The target was an L,D-TPase catalytic domain-containing protein from Cyanophyceae.

Target sequence: MFKYWQTISSVFVTTLFLSAFSGWINLINSDVAIAQTASRSVRNQDIERLKRSGQRWIEIRLRSQRLLAWQGNRLVYAVVVSTGKSATPTPTGIFNIQTKHPTARMQGEDYNVPDVPHVMYYSGNYGIHGAYWHRSFGIPISHGCTNVAPDHAAWLYRWASVGTPVVVR

Starting nanobody, numbered sequentially along the chain: EVQLVESGGGLVQPGGSLTLSCAASGFTFSSSIMAWYRQAPGKKRELVAAISPNGSIYYMDSVKGRFTISRDNAKNSVYLQMNSLRAEDTAVYYCARIDPGSGNKTSWGQGTLVTVSS

Predicted complex (target, then binder):
Amino acid sequence: MFKYWQTISSVFVTTLFLSAFSGWINLINSDVAIAQTASRSVRNQDIERLKRSGQRWIEIRLRSQRLLAWQGNRLVYAVVVSTGKSATPTPTGIFNIQTKHPTARMQGEDYNVPDVPHVMYYSGNYGIHGAYWHRSFGIPISHGCTNVAPDHAAWLYRWASVGTPVVVR
Amino acid sequence: EVQLVESGGGLVQPGGSLTLSCAASGFTFSSSIMAWYRQAPGKKRELVAAISPNGSIYYMDSVKGRFTISRDNAKNSVYLQMNSLRAEDTAVYYCARIDPGSGNKTSWGQGTLVTVSS
Repeated sequence: MFKYWQTISSVFVTTLFLSAFSGWINLINSDVAIAQTASRSVRNQDIERLKRSGQRWIEIRLRSQRLLAWQGNRLVYAVVVSTGKSATPTPTGIFNIQTKHPTARMQGEDYNVPDVPHVMYYSGNYGIHGAYWHRSFGIPISHGCTNVAPDHAAWLYRWASVGTPVVVR
Repeated sequence: EVQLVESGGGLVQPGGSLTLSCAASGFTFSSSIMAWYRQAPGKKRELVAAISPNGSIYYMDSVKGRFTISRDNAKNSVYLQMNSLRAEDTAVYYCARIDPGSGNKTSWGQGTLVTVSS
């Protein structure tokens, strides 16, 4: 019966085109999608779950520009950092270290920095790494990564493993 | 044109010391990131130490506590004090200017040979 197949196709196509600017359509709007997927709320129950787990995890506090290294509920390291500036913010959420590199080149539209030390990527191009080119720790100046003073970055690199949770809030 | 001229390399016994110097010209030295790289035979060139105009200093792990980078903006010069030298420090050492901008081009000197041998 051709009615069933044609009705589904027509509704699907019309809904997609008409929904570009409102409603369910806000999921197609990149601003709404960015608010839900690129930066996600970190809830207190997520933090408490990590604290009870006994595992190593990293907390990045954007407002205070601090990185905290935890073993379960025990704080083992704390350092002043520099995260993304307002034009290139560091996304919030719960992530895991995916790769570690002793050194890496970091580049984007307006920067190209060779031999960045102690690099740990946790979400695409977002990572935690040493920064030898500035001293602006405590001020959000980066392109989205968490910049750490080189000696502190070395400690974090040795301490953390692939799979270590990274909480950005 | 950017020019970087290294000096101070030579032959030294294990445990010995050397000071490398780099004279720079052709750019605003006081606002530049200056670095020392080295390249041992059959190995990739590697960053040894860097010093920013804002005072941030980096050392590779194997040289920490033995090497000291410094700069003298009045003389447009960067230095590497190398103490407690080991055989694995044998390399050609290069002075470098790092430009972290999007058009990035690291400028290099010709290098100075350091040989650590008994």

All structures and binding effects here were predicted by a model, and experiments might show something different.

The first mutant combined S56→Q in the nanobody's CDR2 with N104→L in CDR3, and predicted affinity decreased sharply. S56 had hydrogen-bonded to the target backbone at Y132 and H134, and N104 to the backbone of target N112. Leucine's side chain cannot make such a bond, and glutamine may have been too long, but the mutant could not be placed reliably on the target. The starting design remained the reference.

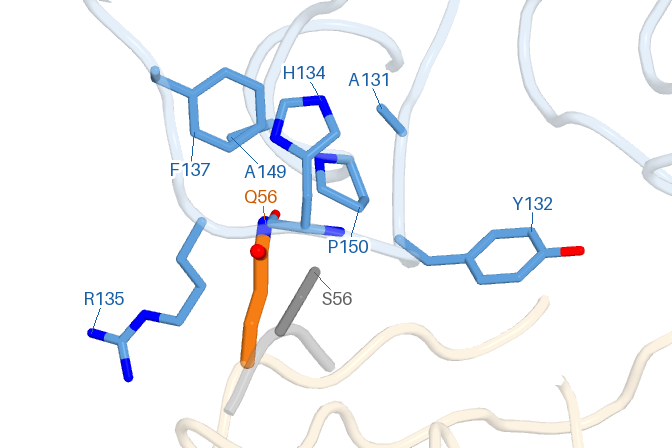
S56→Q near target Y132, H134 and R135, with the old side chain gray, the new one orange and target residues blue. These views use one predicted model apiece and draw its polar contacts as dashes; a bond that most other predictions lack is treated as absent in the text.

S52→Y in CDR2, with P100→L and N104→S in CDR3, was predicted to destabilize the complex greatly. In the reference, S52 lay against target W133, while P100 and N104 both hydrogen-bonded to target N112. No dependable binding arrangement emerged, so crowding of the tryptophan by tyrosine was only one possible cause.

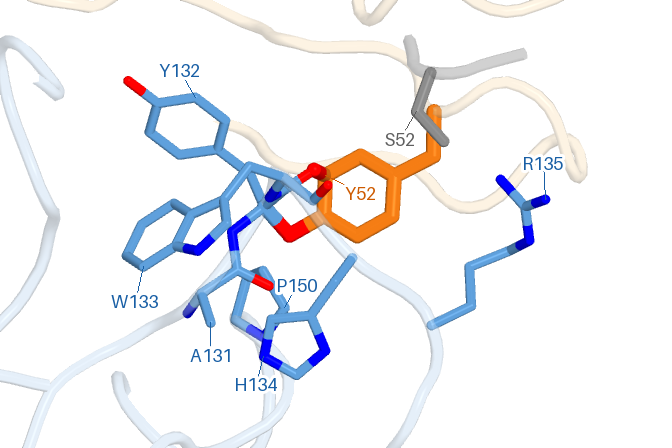
S52→Y beside target Y132, W133 and H134.

With I98→L, D99→G and N104→P, all in CDR3, the modelled interface deteriorated severely. I98 had rested on target P114 and Y132, whereas D99 only grazed target N112. Adding both a flexible glycine and a rigid proline may have reshaped the loop, although the mutant's position was too uncertain to tell.

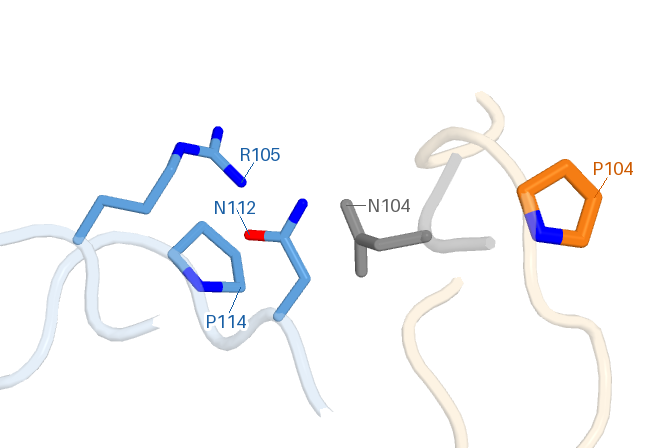
N104→P, overlaid on the reference pose, near target R105, N112 and P114.

Next came Y58→S in CDR2 and T106→I in CDR3, and predicted affinity fell steeply. The ring of Y58 had contacted target P117, Y132 and P150, while T106 hardly reached target P114. The new contacts could not be established, but serine seemed too small to cover that patch of rings.

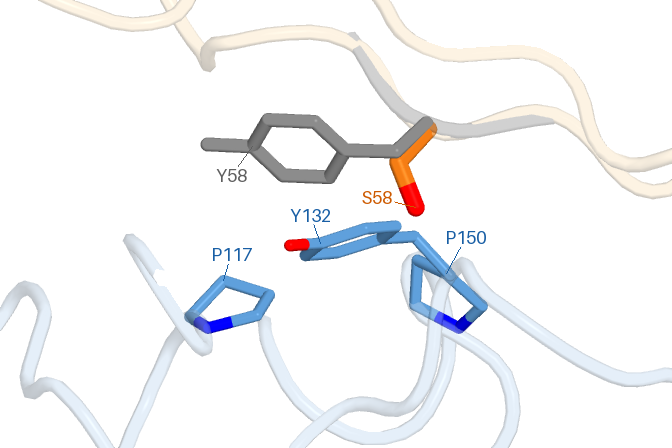
Y58→S, overlaid on the reference pose, with target P117, Y132 and P150.

I33→Y in CDR1, together with P100→M and S102→N, was predicted to destabilize the complex strongly. I33 had sat against target Y132 and W133, and S102 against target D110. Tyrosine might have overfilled the first site, and losing proline might have loosened CDR3, but the model gave no trustworthy complex in which to check.

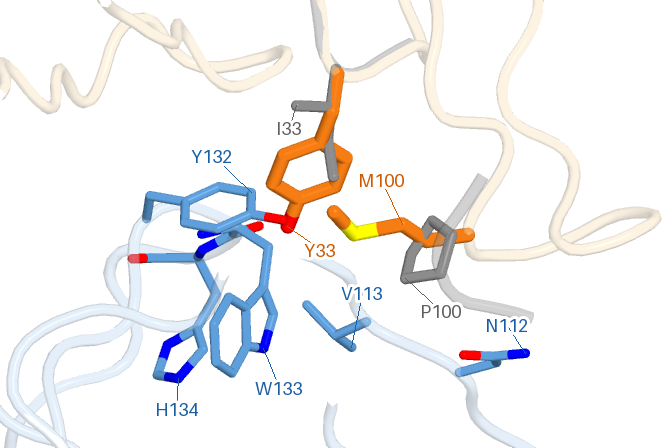
I33→Y and P100→M, overlaid on the reference pose, near target N112, Y132 and W133.

When G101→T was paired with N104→S, predicted affinity increased. T101 only brushed target D110, Y111 and N112, as the glycine had, and S104 gave up the asparagine's hydrogen bond to target N112. The contacts did not explain the gain, but that bond was evidently dispensable. This mutant became the reference.

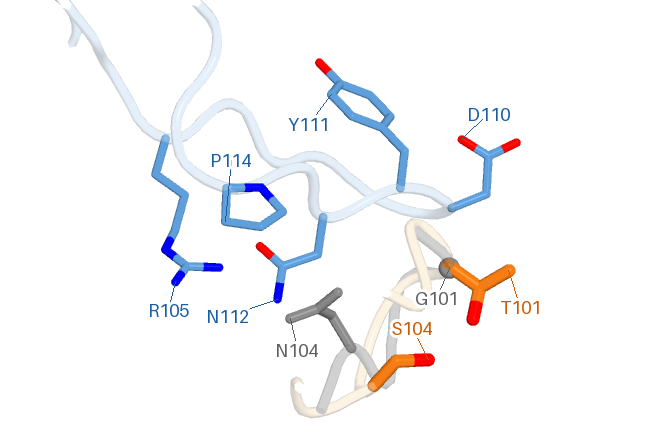
G101→T and N104→S alongside target D110, Y111 and N112.

The modelled interface deteriorated badly with I33→L and S52→F. Both original residues had touched target W133, and I33 also met target Y132. No clear binding mode remained. This second aromatic substitution at 52 suggested limited room beside the tryptophan, though leucine's different branching could also have mattered.

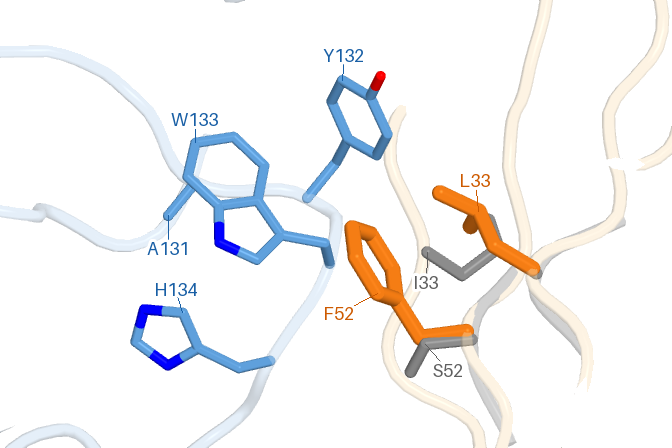
S52→F and I33→L, overlaid on the reference pose, beside target Y132 and W133.

P100→L with S102→Y brought a large decrease in predicted affinity. In the reference, P100 shared a backbone-to-backbone hydrogen bond with target N112, and S102 bonded to the backbone of target E109 while touching target D110 and Y111. The mutant's placement was unreliable. Proline may have held the loop in shape for its bond, but it was never replaced alone.

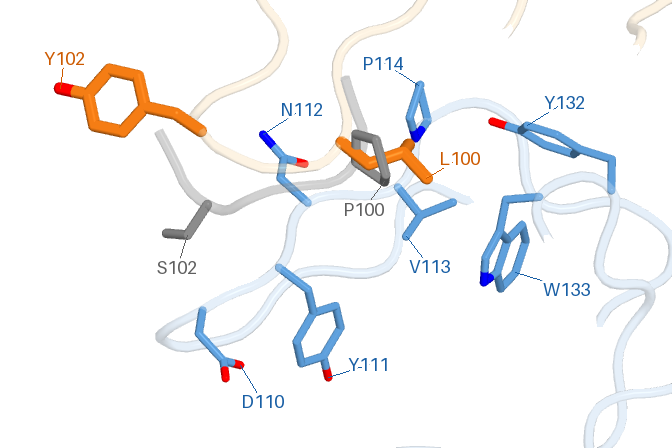
P100→L and S102→Y near target D110, Y111 and N112.

I33→V and S104→G were together predicted to stabilize the complex, and both were carried forward. Valine, β-branched like isoleucine, kept the packing against target Y132 and W133, and position 104 still only skimmed target N112. Elsewhere, binder S56 gained a hydrogen bond to the backbone of target A131, so the smaller residues may have let the nanobody settle differently.

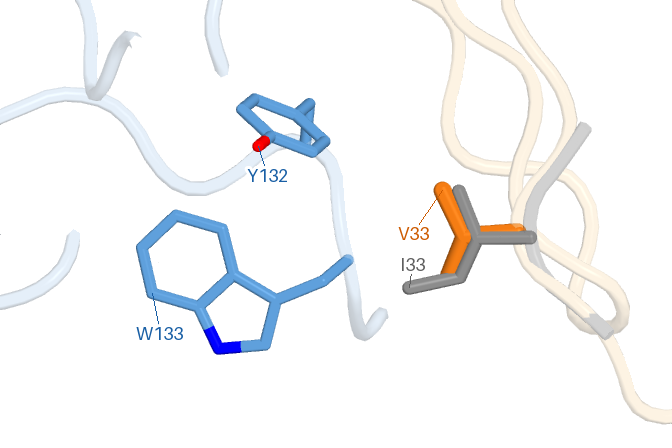
I33→V against target Y132 and W133.

With N54→D in CDR2, plus I98→V and T101→F, the modelled interface improved. N54 had simply leaned on target R135. D54 also touched target H134 and formed hydrogen bonds with R135, whose positive charge plausibly suited an aspartate. Meanwhile, V98 kept target P114 but lost target Y132, binder Y58 gained packing on that tyrosine, and F101 stayed peripheral. The contacts pointed to D54, although no mutant isolated it. All three substitutions entered the reference.

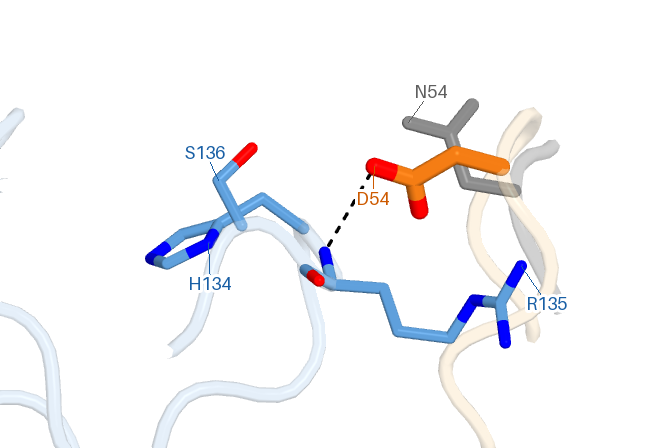
N54→D beside target H134, R135 and S136.

The following mutant carried S56→G and V98→I, and predicted affinity increased. I98 recovered the contact with target Y132. G56 lost the serine's hydrogen bonds to the backbone of target A131 and H134, and the backbone of binder D54 lost its bond to target R135. Better hydrophobic packing, or glycine's freedom in a tight spot, may have outweighed those losses. This became the new reference.

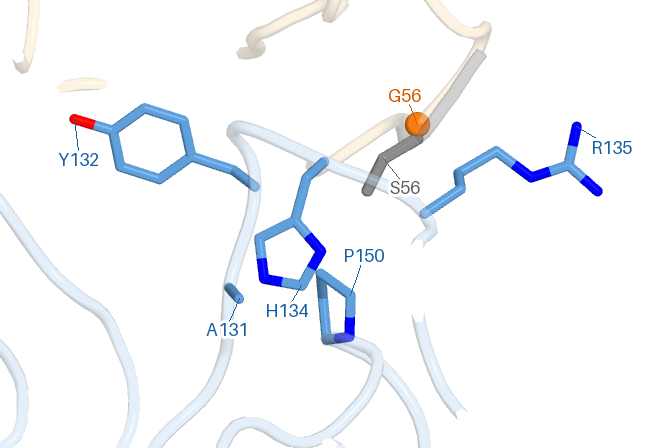
S56→G near target A131, Y132, H134 and R135.

Predicted affinity decreased with G56→S, D99→N and G104→N. S56 regained its bond to target A131, N99 remained marginal, and N104 found no lasting contact. The backbone of binder G103, however, lost a hydrogen bond to target N112, perhaps because the neighboring glycine had allowed the loop shape it needed. The reference was kept.

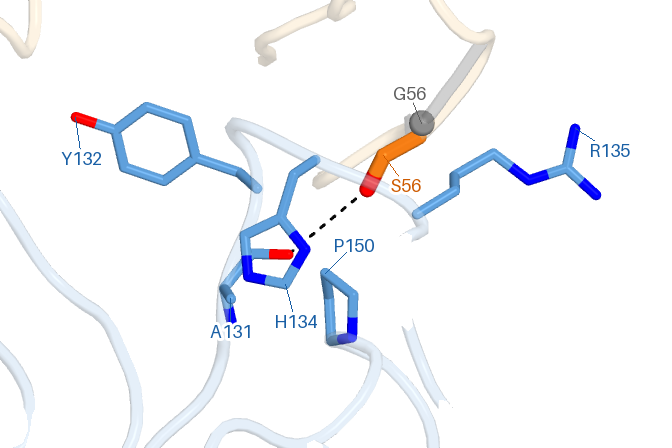
G56→S near target A131 and R135.

D54→E, G56→S and T106→I were predicted to destabilize the complex markedly. E54 still engaged target R135, but without the aspartate's bond to that residue's backbone or its contact with target H134. Binder Y58 also lost packing on target Y132. New contacts from S56 to target A131 and R135, and from I106 to target P114, did not compensate. The longer side chains may have displaced CDR2.

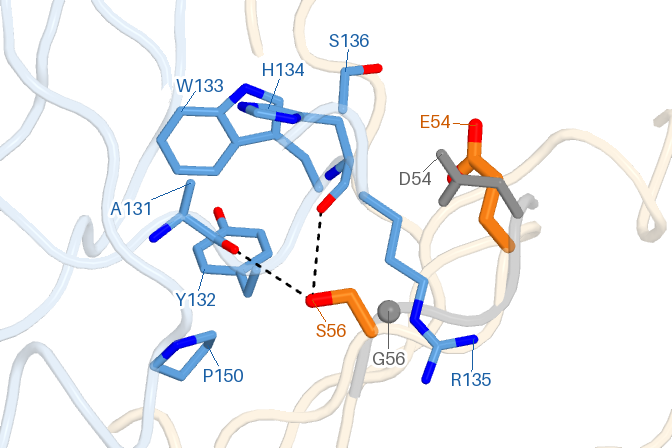
D54→E and G56→S with target A131, H134 and R135.

For V33→L, S52→E and G103→P, the decrease in predicted affinity was large. V33 and S52 had both contacted target W133, and the backbone of G103 had bonded to target N112. The model settled on no convincing complex. Glutamate could have pushed a charge against the tryptophan, and proline, which lacks an amide hydrogen, could have disrupted the backbone bond.

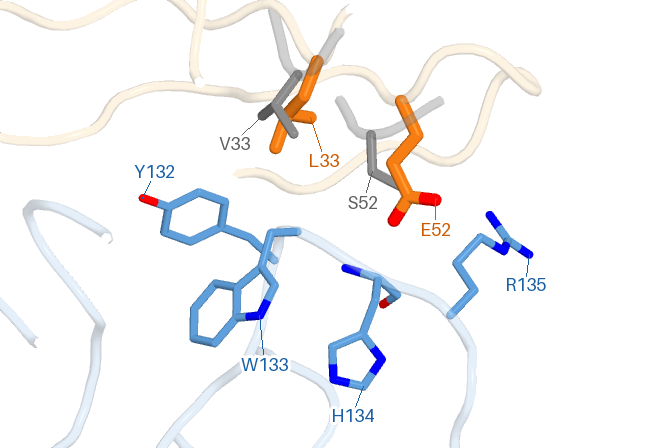
S52→E and V33→L beside target Y132 and W133.

G56→V with Y58→M made the modelled interface deteriorate greatly. Valine added packing against target Y132, R135 and P150, and methionine reached the same residues as the tyrosine had. Yet binder L47 lost target Y132, and binder D54 lost both target H134 and its bond to the R135 backbone, although its own backbone gained a bond to that arginine. Valine may have wedged the surfaces apart, or methionine may have been a poor stand-in for a flat ring.

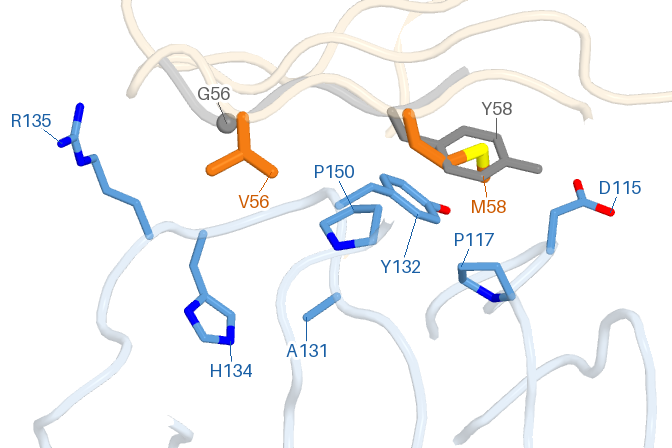
Y58→M and G56→V among target P117, Y132, R135 and P150.

The combination of D54→S, F101→Y and S102→E was predicted to destabilize the complex severely. Like E54, S54 touched target R135 and bonded to it through its own backbone, but lost target H134 and the bond to the R135 backbone. Y101 made only glancing contacts, and position 102 had no steady partner before or after. Losing the aspartate was a plausible cause, though E102 also brought negative charge to a loop near target D110.

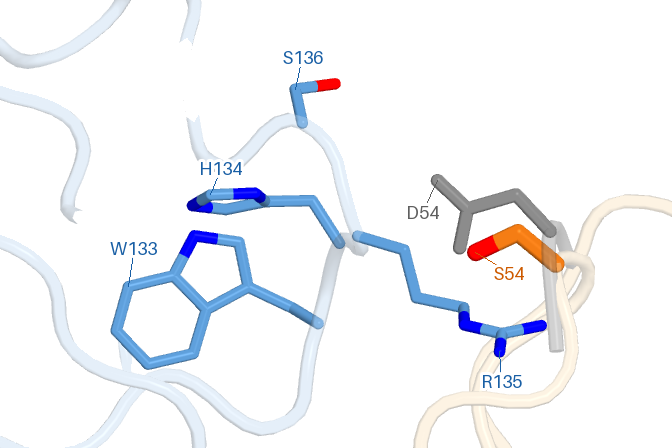
D54→S beside target H134, R135 and S136.

The best design of the series was therefore the eleventh mutant, which differed from the start by I33→V, N54→D, S56→G, G101→F and N104→G. Its predicted affinity was far higher than the start's, and its interface was modelled with confidence.

Its sequence: EVQLVESGGGLVQPGGSLTLSCAASGFTFSSSVMAWYRQAPGKKRELVAAISPDGGIYYMDSVKGRFTISRDNAKNSVYLQMNSLRAEDTAVYYCARIDPFSGGKTSWGQGTLVTVSS

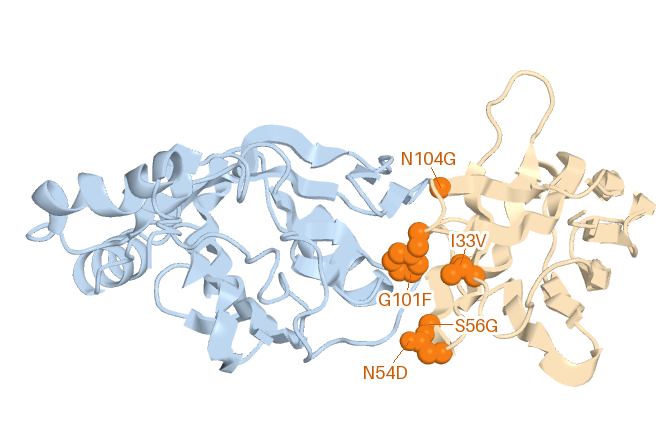
The final complex, with the target pale blue, the nanobody pale orange and side chains that differ from the start as orange spheres.

Overall, the predictions favored a binder that fitted closely around target Y132 and W133, using a β-branched V33, small A50 and S52, and hydrophobic L47 and I98. An aromatic Y58 extended that surface to target P117 and P150. Around this core, they favored a short acidic side chain at binder position 54, facing target H134 and R135. In CDR3, the backbones of P100 and G103 bonded to target N112, while position 101 accepted very different side chains. Glycine at binder positions 56 and 104 did well despite giving up side-chain hydrogen bonds. In the framework, Y37 hydrogen-bonded to target D115 and K64 formed a salt bridge with target D151, though neither was varied.

The predictions disfavored mutants with aromatic or acidic residues at binder position 52, leucine or tyrosine at 33, glutamine or valine at 56, or replacements of D54, Y58, P100 or G103. Because the substitutions always came in groups, each of these preferences remained an inference.